The target here is a cupin-domain protein from Actinomycetes, and the binder is a nanobody. The site they share is awkward chemically. Much of it is a strand surface of small or greasy side chains, which rewards close nonpolar contact, but acidic residues are scattered around it, and the strands' own backbone offers hydrogen-bonding groups that a purely greasy partner would leave unanswered. A binder has to cover the nonpolar ground without stranding charge or polarity. The structures and the rankings below all come from computation; no experiment stands behind any of them.

Target sequence: MPSDVVRAGAPSTGIRALGAFAGVELGIWEMTEGAAVDTEADEVFMVLAGSARIDFIEPPLPSVELRAGSVVRLSEGMQTLWTVHETLRKVYVA

Starting nanobody, the first reference: QVQLQESGGGSVQAGGSLTLSCAASGYTFSIPAIGWFRQAPGKENEGVAAIRIISGSTTYADSVKGRFTISRDNAKDTVYLRMNSLKPEDTAIYYCASGGGHGLNPVFYDYWGQGTQVTVSS

In silico complex, binder last:
Amino acid sequence: MPSDVVRAGAPSTGIRALGAFAGVELGIWEMTEGAAVDTEADEVFMVLAGSARIDFIEPPLPSVELRAGSVVRLSEGMQTLWTVHETLRKVYVA
Amino acid sequence: QVQLQESGGGSVQAGGSLTLSCAASGYTFSIPAIGWFRQAPGKENEGVAAIRIISGSTTYADSVKGRFTISRDNAKDTVYLRMNSLKPEDTAIYYCASGGGHGLNPVFYDYWGQGTQVTVSS
Repeated sequence: MPSDVVRAGAPSTGIRALGAFAGVELGIWEMTEGAAVDTEADEVFMVLAGSARIDFIEPPLPSVELRAGSVVRLSEGMQTLWTVHETLRKVYVA
Repeated sequence: QVQLQESGGGSVQAGGSLTLSCAASGYTFSIPAIGWFRQAPGKENEGVAAIRIISGSTTYADSVKGRFTISRDNAKDTVYLRMNSLKPEDTAIYYCASGGGHGLNPVFYDYWGQGTQVTVSS
């Protein structure tokens, strides 16, 4: 099953939840090289390593280039395309 | 290690209802998100519904909106998929999965259950 659900371009992801704090989830997320679309939840993240671009499909917003130290806020319902150039690792609250 | 166990599958007539359960264990802190996916014979895996456990935020496939409801229990270790007004095209193996994704893209889900069969006869 999991191998059959990987998209062309073959990115994979991983998550380690670090628990809930003040009603929000804290965690570490990674995505390997490749591209995937997503529907976002309310989230703030900071990039720890790697590089990627987020293209905002709906609502249309300027694309964001990600590198270590980048801080981004995502709003629930945003439709996004993630394109990872070097394995991206981020810490997030959601 | 994280484990997911589906239950509640079975056979029903068109128009009927079923509720699937996904029990999660092996998390140190909390479950980030649970999604339901389905695969019919000869078809691609399809995202059905997802819930982010802490916030309660949900996402549904257009094909199931208004008929299916995803929810979580008070202990937040079990997620339910209530399926109403079932149609023959809902026949599939249903899998629950855990990950950090909110949407229905399986690439964002890391751990997968073994699946439970739902059969809807006309």

Numbering runs sequentially along each chain, so the nanobody's numbers are not those of a standard antibody scheme.

The first mutant carries S30T. Annotation for the binder: this replacement is predicted to make it bind the target no differently, and the reference stays as it is. Ser30, in CDR1, only grazes the target's Ala17 and Gly19, and Thr30 does the same. The extra methyl group probably finds little to press against.

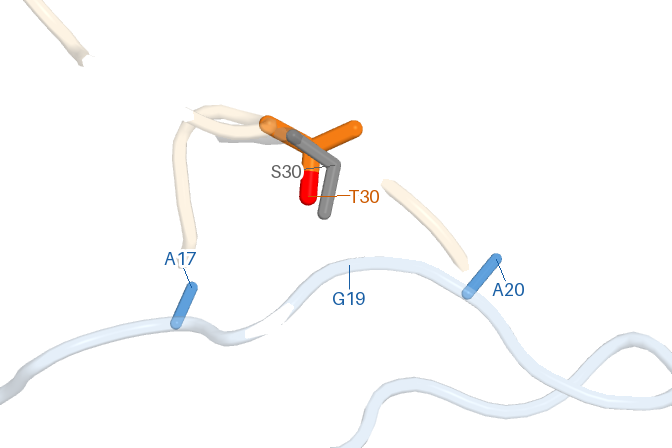
Close-up of S30T, with the old side chain in gray, the new one in orange and the target's Ala17, Gly19 and Ala20 in blue. Each close-up shows one of several predicted models, with close polar atoms joined by dashes; the text counts only contacts that most of the models share.

Next comes D110F. Its predicted binding falls far below that of the reference, which is kept. The binder's Asp110, in CDR3, hydrogen-bonds to the target's Thr13 and to the backbone of Ile15, and rests against Gly14. The model does not place Phe110 reliably. An aromatic ring cannot replace the carboxylate's hydrogen bonds, a likely part of the loss.

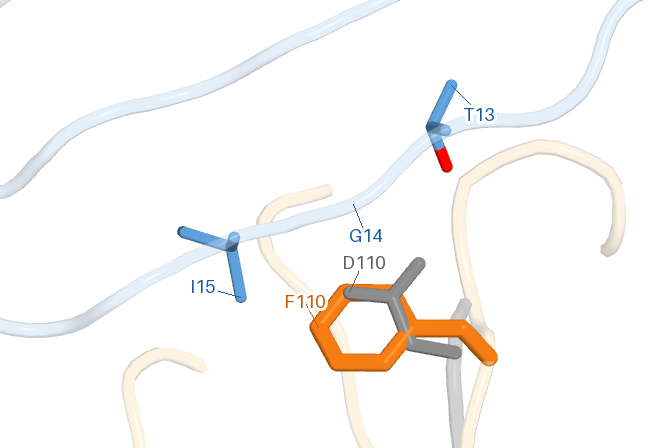
Close-up of D110F, with the target's Thr13, Gly14 and Ile15.

The next mutant pairs S30T with D110T. If the binder is given S30T/D110T, it will likely bind the target better, and this mutant becomes the reference. Thr110 swaps the aspartate's bonds for one from its side chain to the backbone of the target's Thr13. Thr30 now also grazes Ala20, and the binder's Val107 reaches Ala36. S30T alone changed nothing noticeable, so D110T probably matters more, though it is not tested alone. Threonine stays polar without burying a charge, which may suit this neutral stretch.

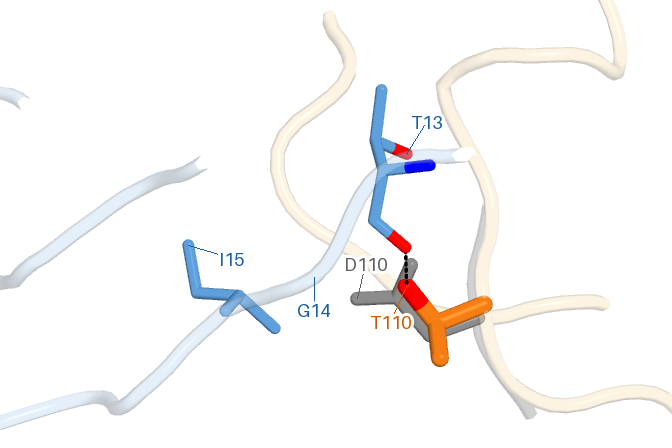
Close-up of D110T, with the target's Thr13, Gly14 and Ile15.

T110L returns to the same position. Modelling suggests that, upon this replacement, the binder loses much of its affinity for the target; the reference stands. Leu110 touches the target's Gly14 but gives up the hydrogen bond to the backbone of Thr13. Contacts of the binder's His102 with Thr39 and Ala41, and of Val107 with Ala36, disappear too. Leucine has no polar group to offer, which fits the poor result with phenylalanine.

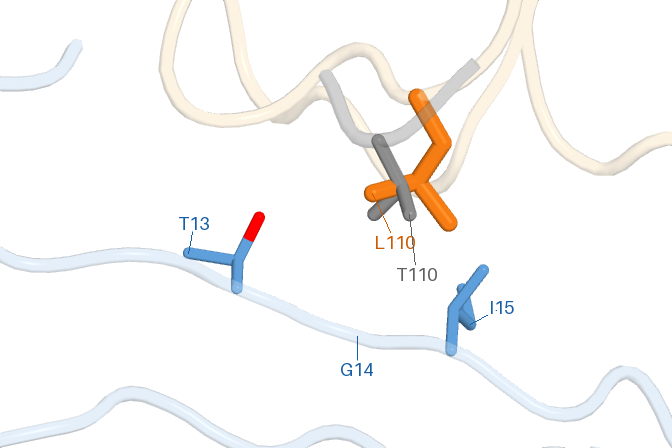
Close-up of T110L, with the target's Thr13, Gly14 and Ile15.

Variant P32K, scored against the target: a large predicted loss in affinity, so the reference is unchanged. The binder's Pro32, in CDR1, sits against the target's Ile15 and Ala17, both nonpolar. Lys32 has no dependable modelled position. A long, charged chain is probably a poor stand-in for a compact, nonpolar one here.

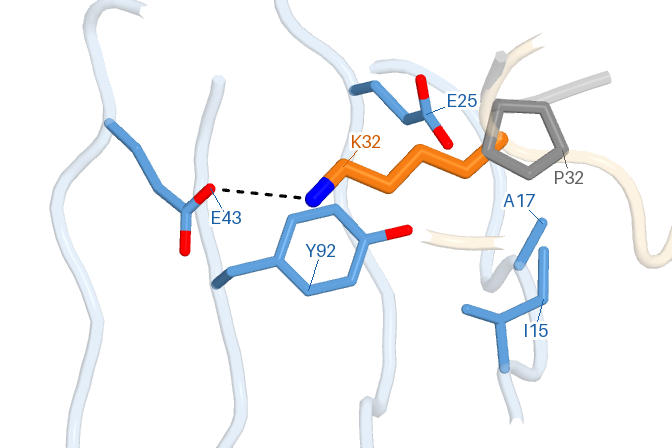
Close-up of P32K, with the target's Ile15, Ala17, Glu25, Glu43 and Tyr92.

With G100R, the binder is expected to engage the target much less strongly than the reference does, and the replacement is dropped. Gly100, in CDR3, merely brushes the target's Ile15 and Trp29. Arg100 contacts both, adds Tyr92 and forms a salt bridge with Glu43. Elsewhere, the binder's Arg52 gains Ala41, while Ile54 loses Val24 and Phe108 loses Thr13. The new contacts look favorable, so they do not explain the result; bulk in place of glycine may disturb the fit around it.

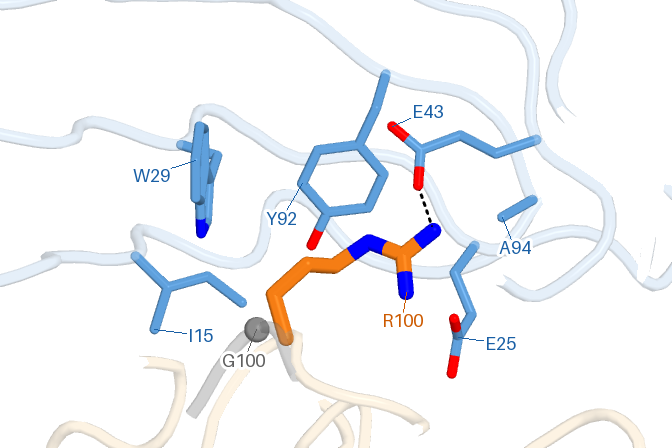
Close-up of G100R, with the target's Ile15, Glu25, Trp29, Glu43, Tyr92 and Ala94.

Annotation for the V107A binder: the replacement is predicted to make it bind the target far worse, and the reference holds. The binder's Val107, in CDR3, lies against the target's Pro11 and Ala36, and its backbone hydrogen-bonds to Thr13. Ala107 is not confidently placed. Alanine offers less nonpolar surface, a plausible source of the loss.

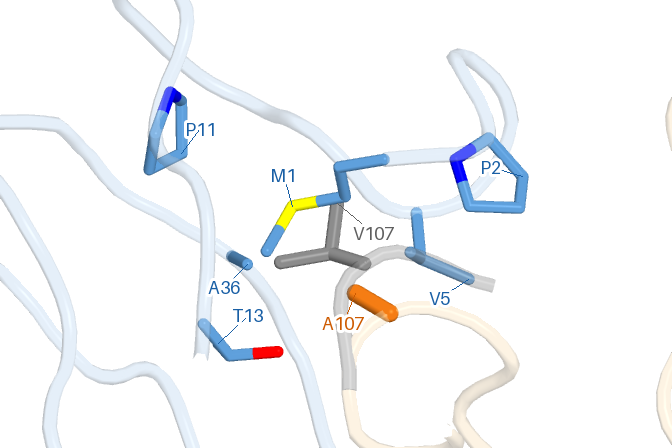
Close-up of V107A, with the target's Met1, Pro2, Val5, Pro11, Thr13 and Ala36.

The following mutant combines F29L with G99K. The F29L/G99K variant's predicted binding is far weaker than the reference's, so neither replacement is kept. The binder's Phe29, in CDR1, covers the target's Ala17, Leu18 and Gly19; Gly99, in CDR3, just reaches Ile15. Neither new side chain is modelled with confidence. Leucine gives up the aromatic ring and lysine brings a charge near a nonpolar residue, but the pair cannot show which matters.

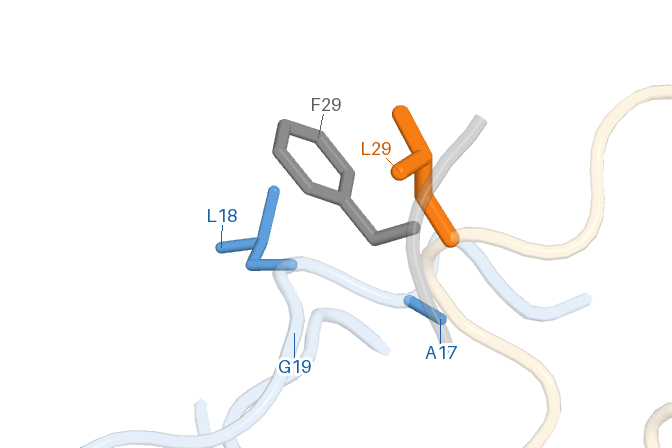
Close-up of F29L, laid onto the earlier design's pose, with the target's Ala17, Leu18 and Gly19.

If the binder is given V107L, it will likely bind the target far worse; the reference remains. Val107 is the residue beside the target's Pro11 and Ala36, with its backbone bonded to Thr13. Leu107 is nonpolar as well, yet its position is uncertain. Since the smaller alanine also fares badly, valine's size seems to suit this spot.

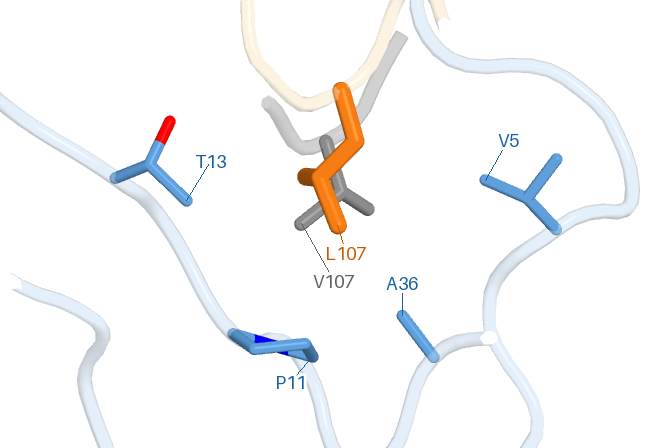
Close-up of V107L, with the target's Val5, Pro11, Thr13 and Ala36.

P32L and S57T are tried together. Modelling suggests that, upon P32L/S57T, the binder loses a great deal of affinity for the target, and the reference is retained. Pro32 touches the target's Ile15 and Ala17, while the binder's Ser57, in CDR2, hydrogen-bonds to Glu76. The model is unsure of both new side chains. Leucine stays nonpolar but is bulkier than proline, and threonine keeps a hydroxyl, so the cause is unclear and cannot be assigned to either replacement.

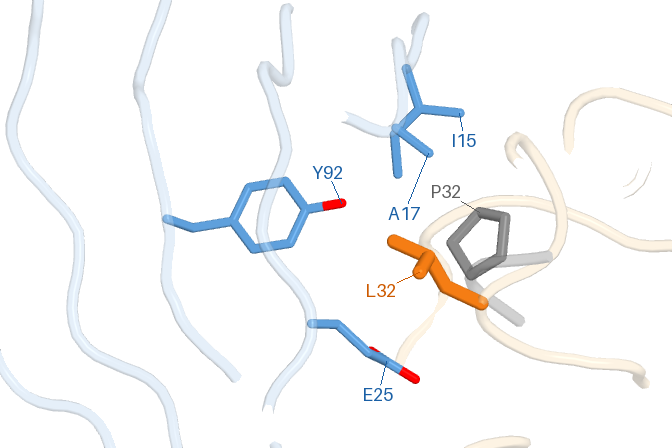
Close-up of P32L, with the target's Ile15, Ala17, Glu25 and Tyr92.

Variant T59I/Y109Q, scored against the target: a large predicted loss in affinity. The reference does not move. The binder's Thr59, in CDR2, lightly meets the target's Thr39, and Tyr109, in CDR3, lightly meets Thr13. Both new side chains lack a trustworthy placement. Such slight contacts do not account for so large a drop, and the two replacements are not separated.

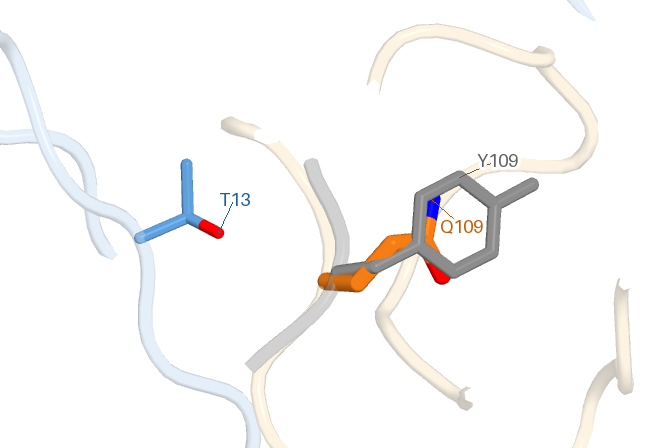
Close-up of Y109Q, with the target's Thr13.

G100V puts a smaller, uncharged side chain where arginine was tried. This binder is predicted to engage the target much less strongly than the reference does, so glycine stays. Val100 reaches the target's Ile15, Trp29 and Tyr92. Around it, the binder's Pro32 trades Ala17 for Glu25, Arg52 gains Ala41, Ile54 loses Ala20, and His102 loses Glu40 but hydrogen-bonds to Glu76. As with arginine, added contact does not help, which again hints that any bulk here shifts the neighbors.

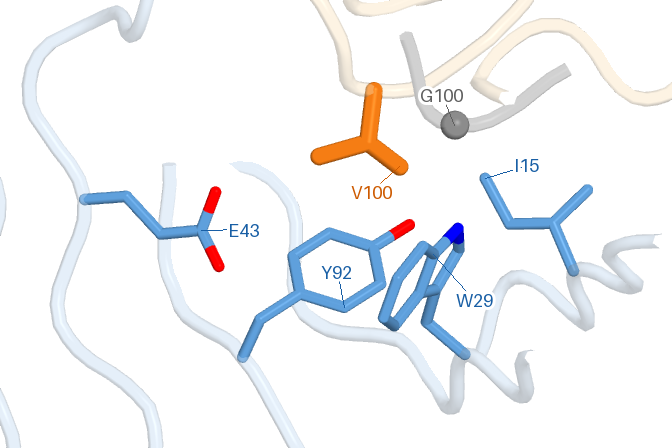
Close-up of G100V, with the target's Ile15, Trp29, Glu43 and Tyr92.

Another double mutant carries R52K and F108M. Annotation for the binder: R52K/F108M is predicted to make it bind the target far worse, leaving the reference in place. The binder's Arg52, in CDR2, forms a salt bridge with the target's Glu25. Phe108, in CDR3, spreads over Thr13, Trp29, Met31, Ala36, Val37 and Asp38. Neither replacement is confidently positioned. Lysine keeps the positive charge and methionine stays nonpolar but loses the ring; which one costs more is unknown.

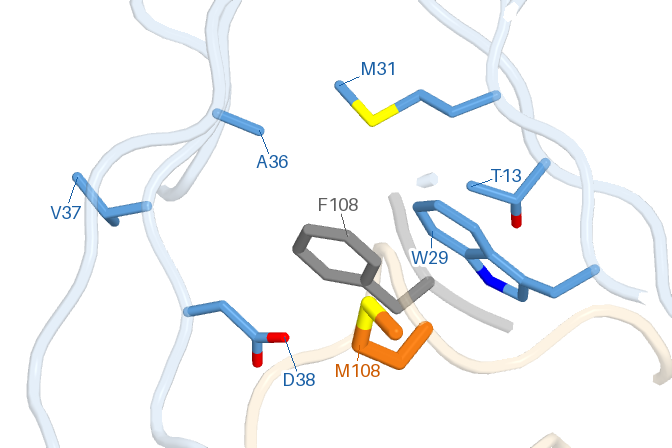
Close-up of F108M, with the target's Thr13, Trp29, Met31, Ala36, Val37 and Asp38.

G99K reappears, now with V107A. The G99K/V107A variant's predicted binding is far below that of the reference, which stays. Gly99 brushes the target's Ile15, and Val107 holds its place by Pro11, Ala36 and Thr13. The model settles neither new side chain. V107A alone is already predicted to be very damaging, so this result says little about G99K.

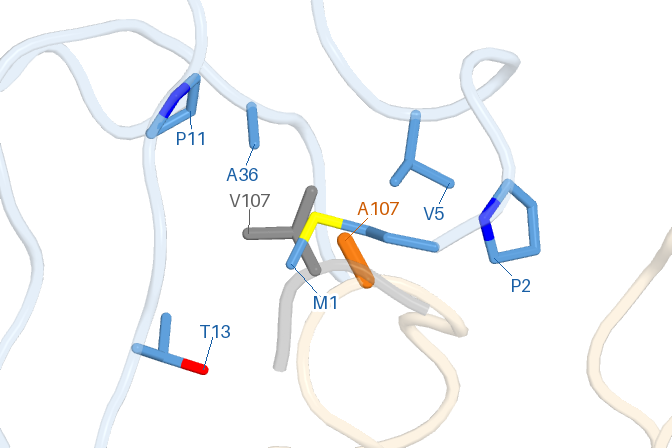
Close-up of V107A, with the target's Met1, Pro2, Val5, Pro11, Thr13 and Ala36.

If the binder is given I54R, it will likely bind the target worse, by a plain margin rather than a drastic one, and the reference is kept. The binder's Ile54, in CDR2, touches the target's Ala20, Val24 and Glu25. Arg54 forms a salt bridge with Glu25 and hydrogen-bonds to the backbone of Gly23. But Arg52 loses its own salt bridge with Glu25, and Pro32 loses Ala17. One charge pairing seems to replace another, at the expense of nonpolar contact.

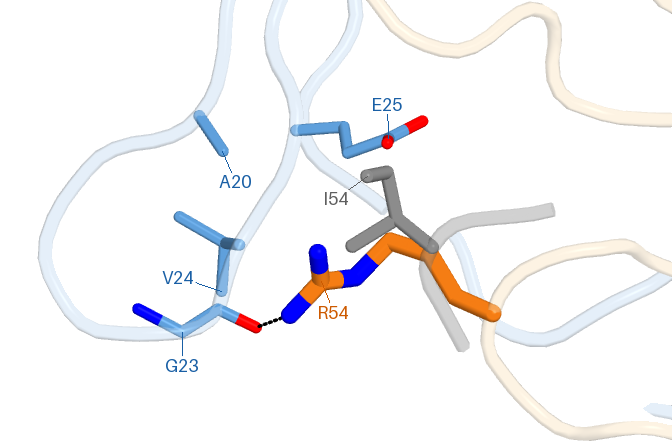
Close-up of I54R, with the target's Ala20, Gly23, Val24 and Glu25.

F29Y is tested alone. Modelling suggests that, upon this replacement, the binder gains affinity for the target, and the mutant becomes the new reference. Tyr29 still covers the target's Leu18 and Gly19; Ala17 is now met by the binder's Tyr27. Ile54 adds Gly19 and Thr110 adds Thr13, while Phe108 lets go of Thr13. Tyrosine keeps the aromatic ring and adds a polar hydroxyl, which may suit a partly exposed edge, though no new hydrogen bond appears.

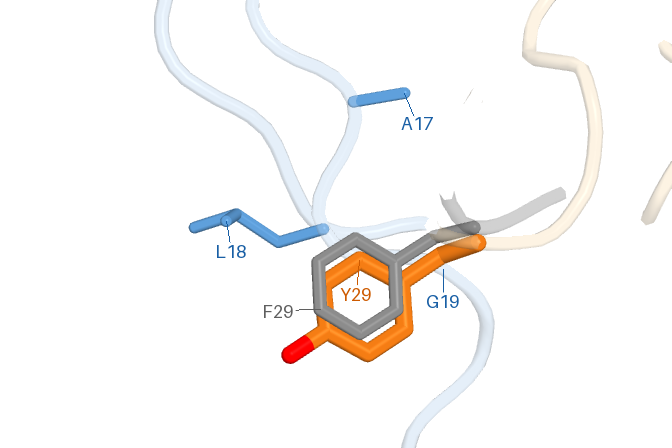
Close-up of F29Y, with the target's Ala17, Leu18 and Gly19.

Variant G103E, scored against the target: a large predicted loss in affinity, so the reference is unchanged. The binder's Gly103, in CDR3, pairs backbone to backbone with the target's Thr39. Glu103 has no reliable modelled position. Its negative charge would arrive close to the target's Asp38 and Glu40, and repulsion is a likely contributor.

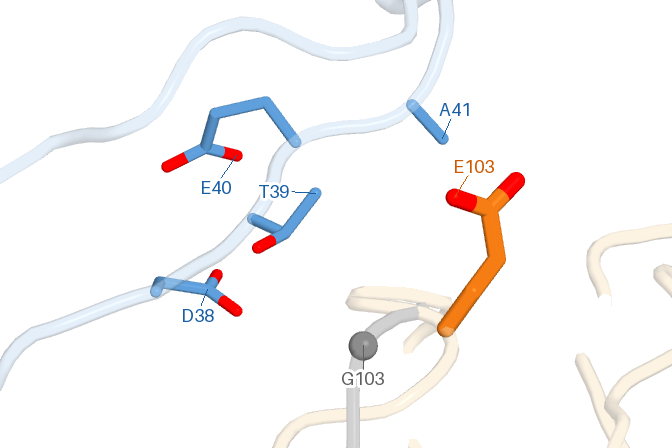
Close-up of G103E, with the target's Asp38, Thr39, Glu40 and Ala41.

With R52H, the binder is predicted to engage the target much less strongly than the reference does, and arginine is retained. His52 rests on the target's Ala41 and no longer forms the salt bridge with Glu25. The binder's Tyr29 gains Ala17, Ile31 gains Ile15 and Pro32 gains Tyr92, but Tyr27 and Pro32 lose Ala17, and Ile54 loses Gly19. Histidine is shorter and usually uncharged, so the lost charge pairing probably outweighs these gains.

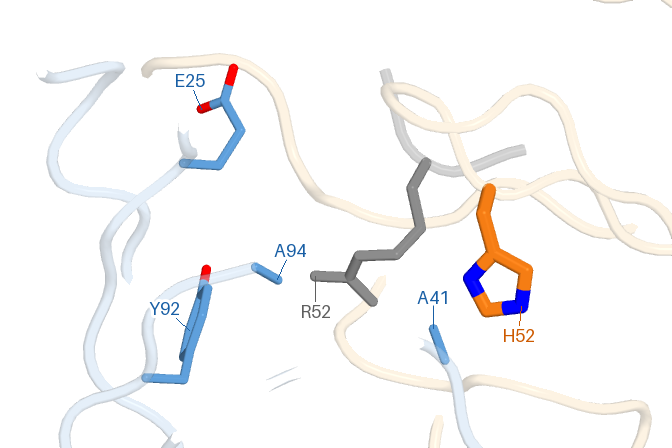
Close-up of R52H, with the target's Glu25, Ala41, Tyr92 and Ala94.

The best design overall is therefore the one carrying F29Y/S30T/D110T, predicted to bind far better than the starting nanobody.

Final nanobody: QVQLQESGGGSVQAGGSLTLSCAASGYTYTIPAIGWFRQAPGKENEGVAAIRIISGSTTYADSVKGRFTISRDNAKDTVYLRMNSLKPEDTAIYYCASGGGHGLNPVFYTYWGQGTQVTVSS

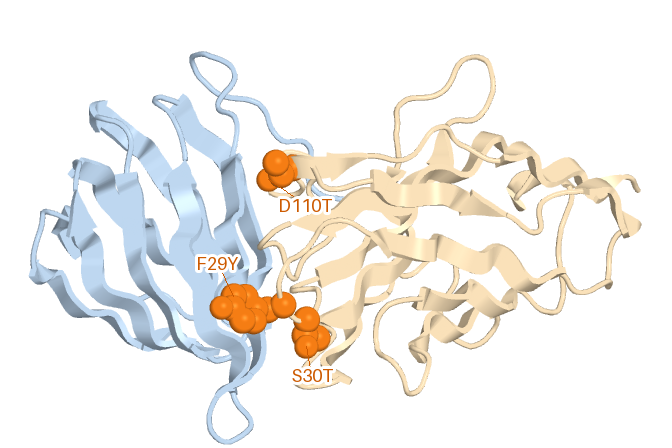
The whole final complex, with the target in pale blue, the binder in pale orange and the side chains that differ from the start as orange spheres.

What the predictions favor at this site is a snug, mostly nonpolar surface with a few well-placed polar groups. At binder position 110, beside the target's Thr13, they favor a small, polar, uncharged side chain; threonine does well, while leucine and phenylalanine do not. Position 29 favors an aromatic residue over Leu18 and Gly19, tyrosine above phenylalanine. Position 107 favors valine, with alanine too small and leucine apparently too large. Position 52 wants arginine to pair with Glu25, and position 54 a greasy side chain rather than a second positive charge. Proline at 32 is best left alone: lysine fails there, and leucine fails in a pair. Phe108 covers a broad patch and looks worth keeping, though its one replacement came with another. Glycine is favored at 100, where even contact-rich side chains are costly, and at 103, where glutamate would face an acidic neighborhood. Position 30 tolerates serine or threonine. The things to avoid are bulk at the CDR3 glycines, charge against the nonpolar strands, and counting new contacts as gains without checking what the neighboring residues lose.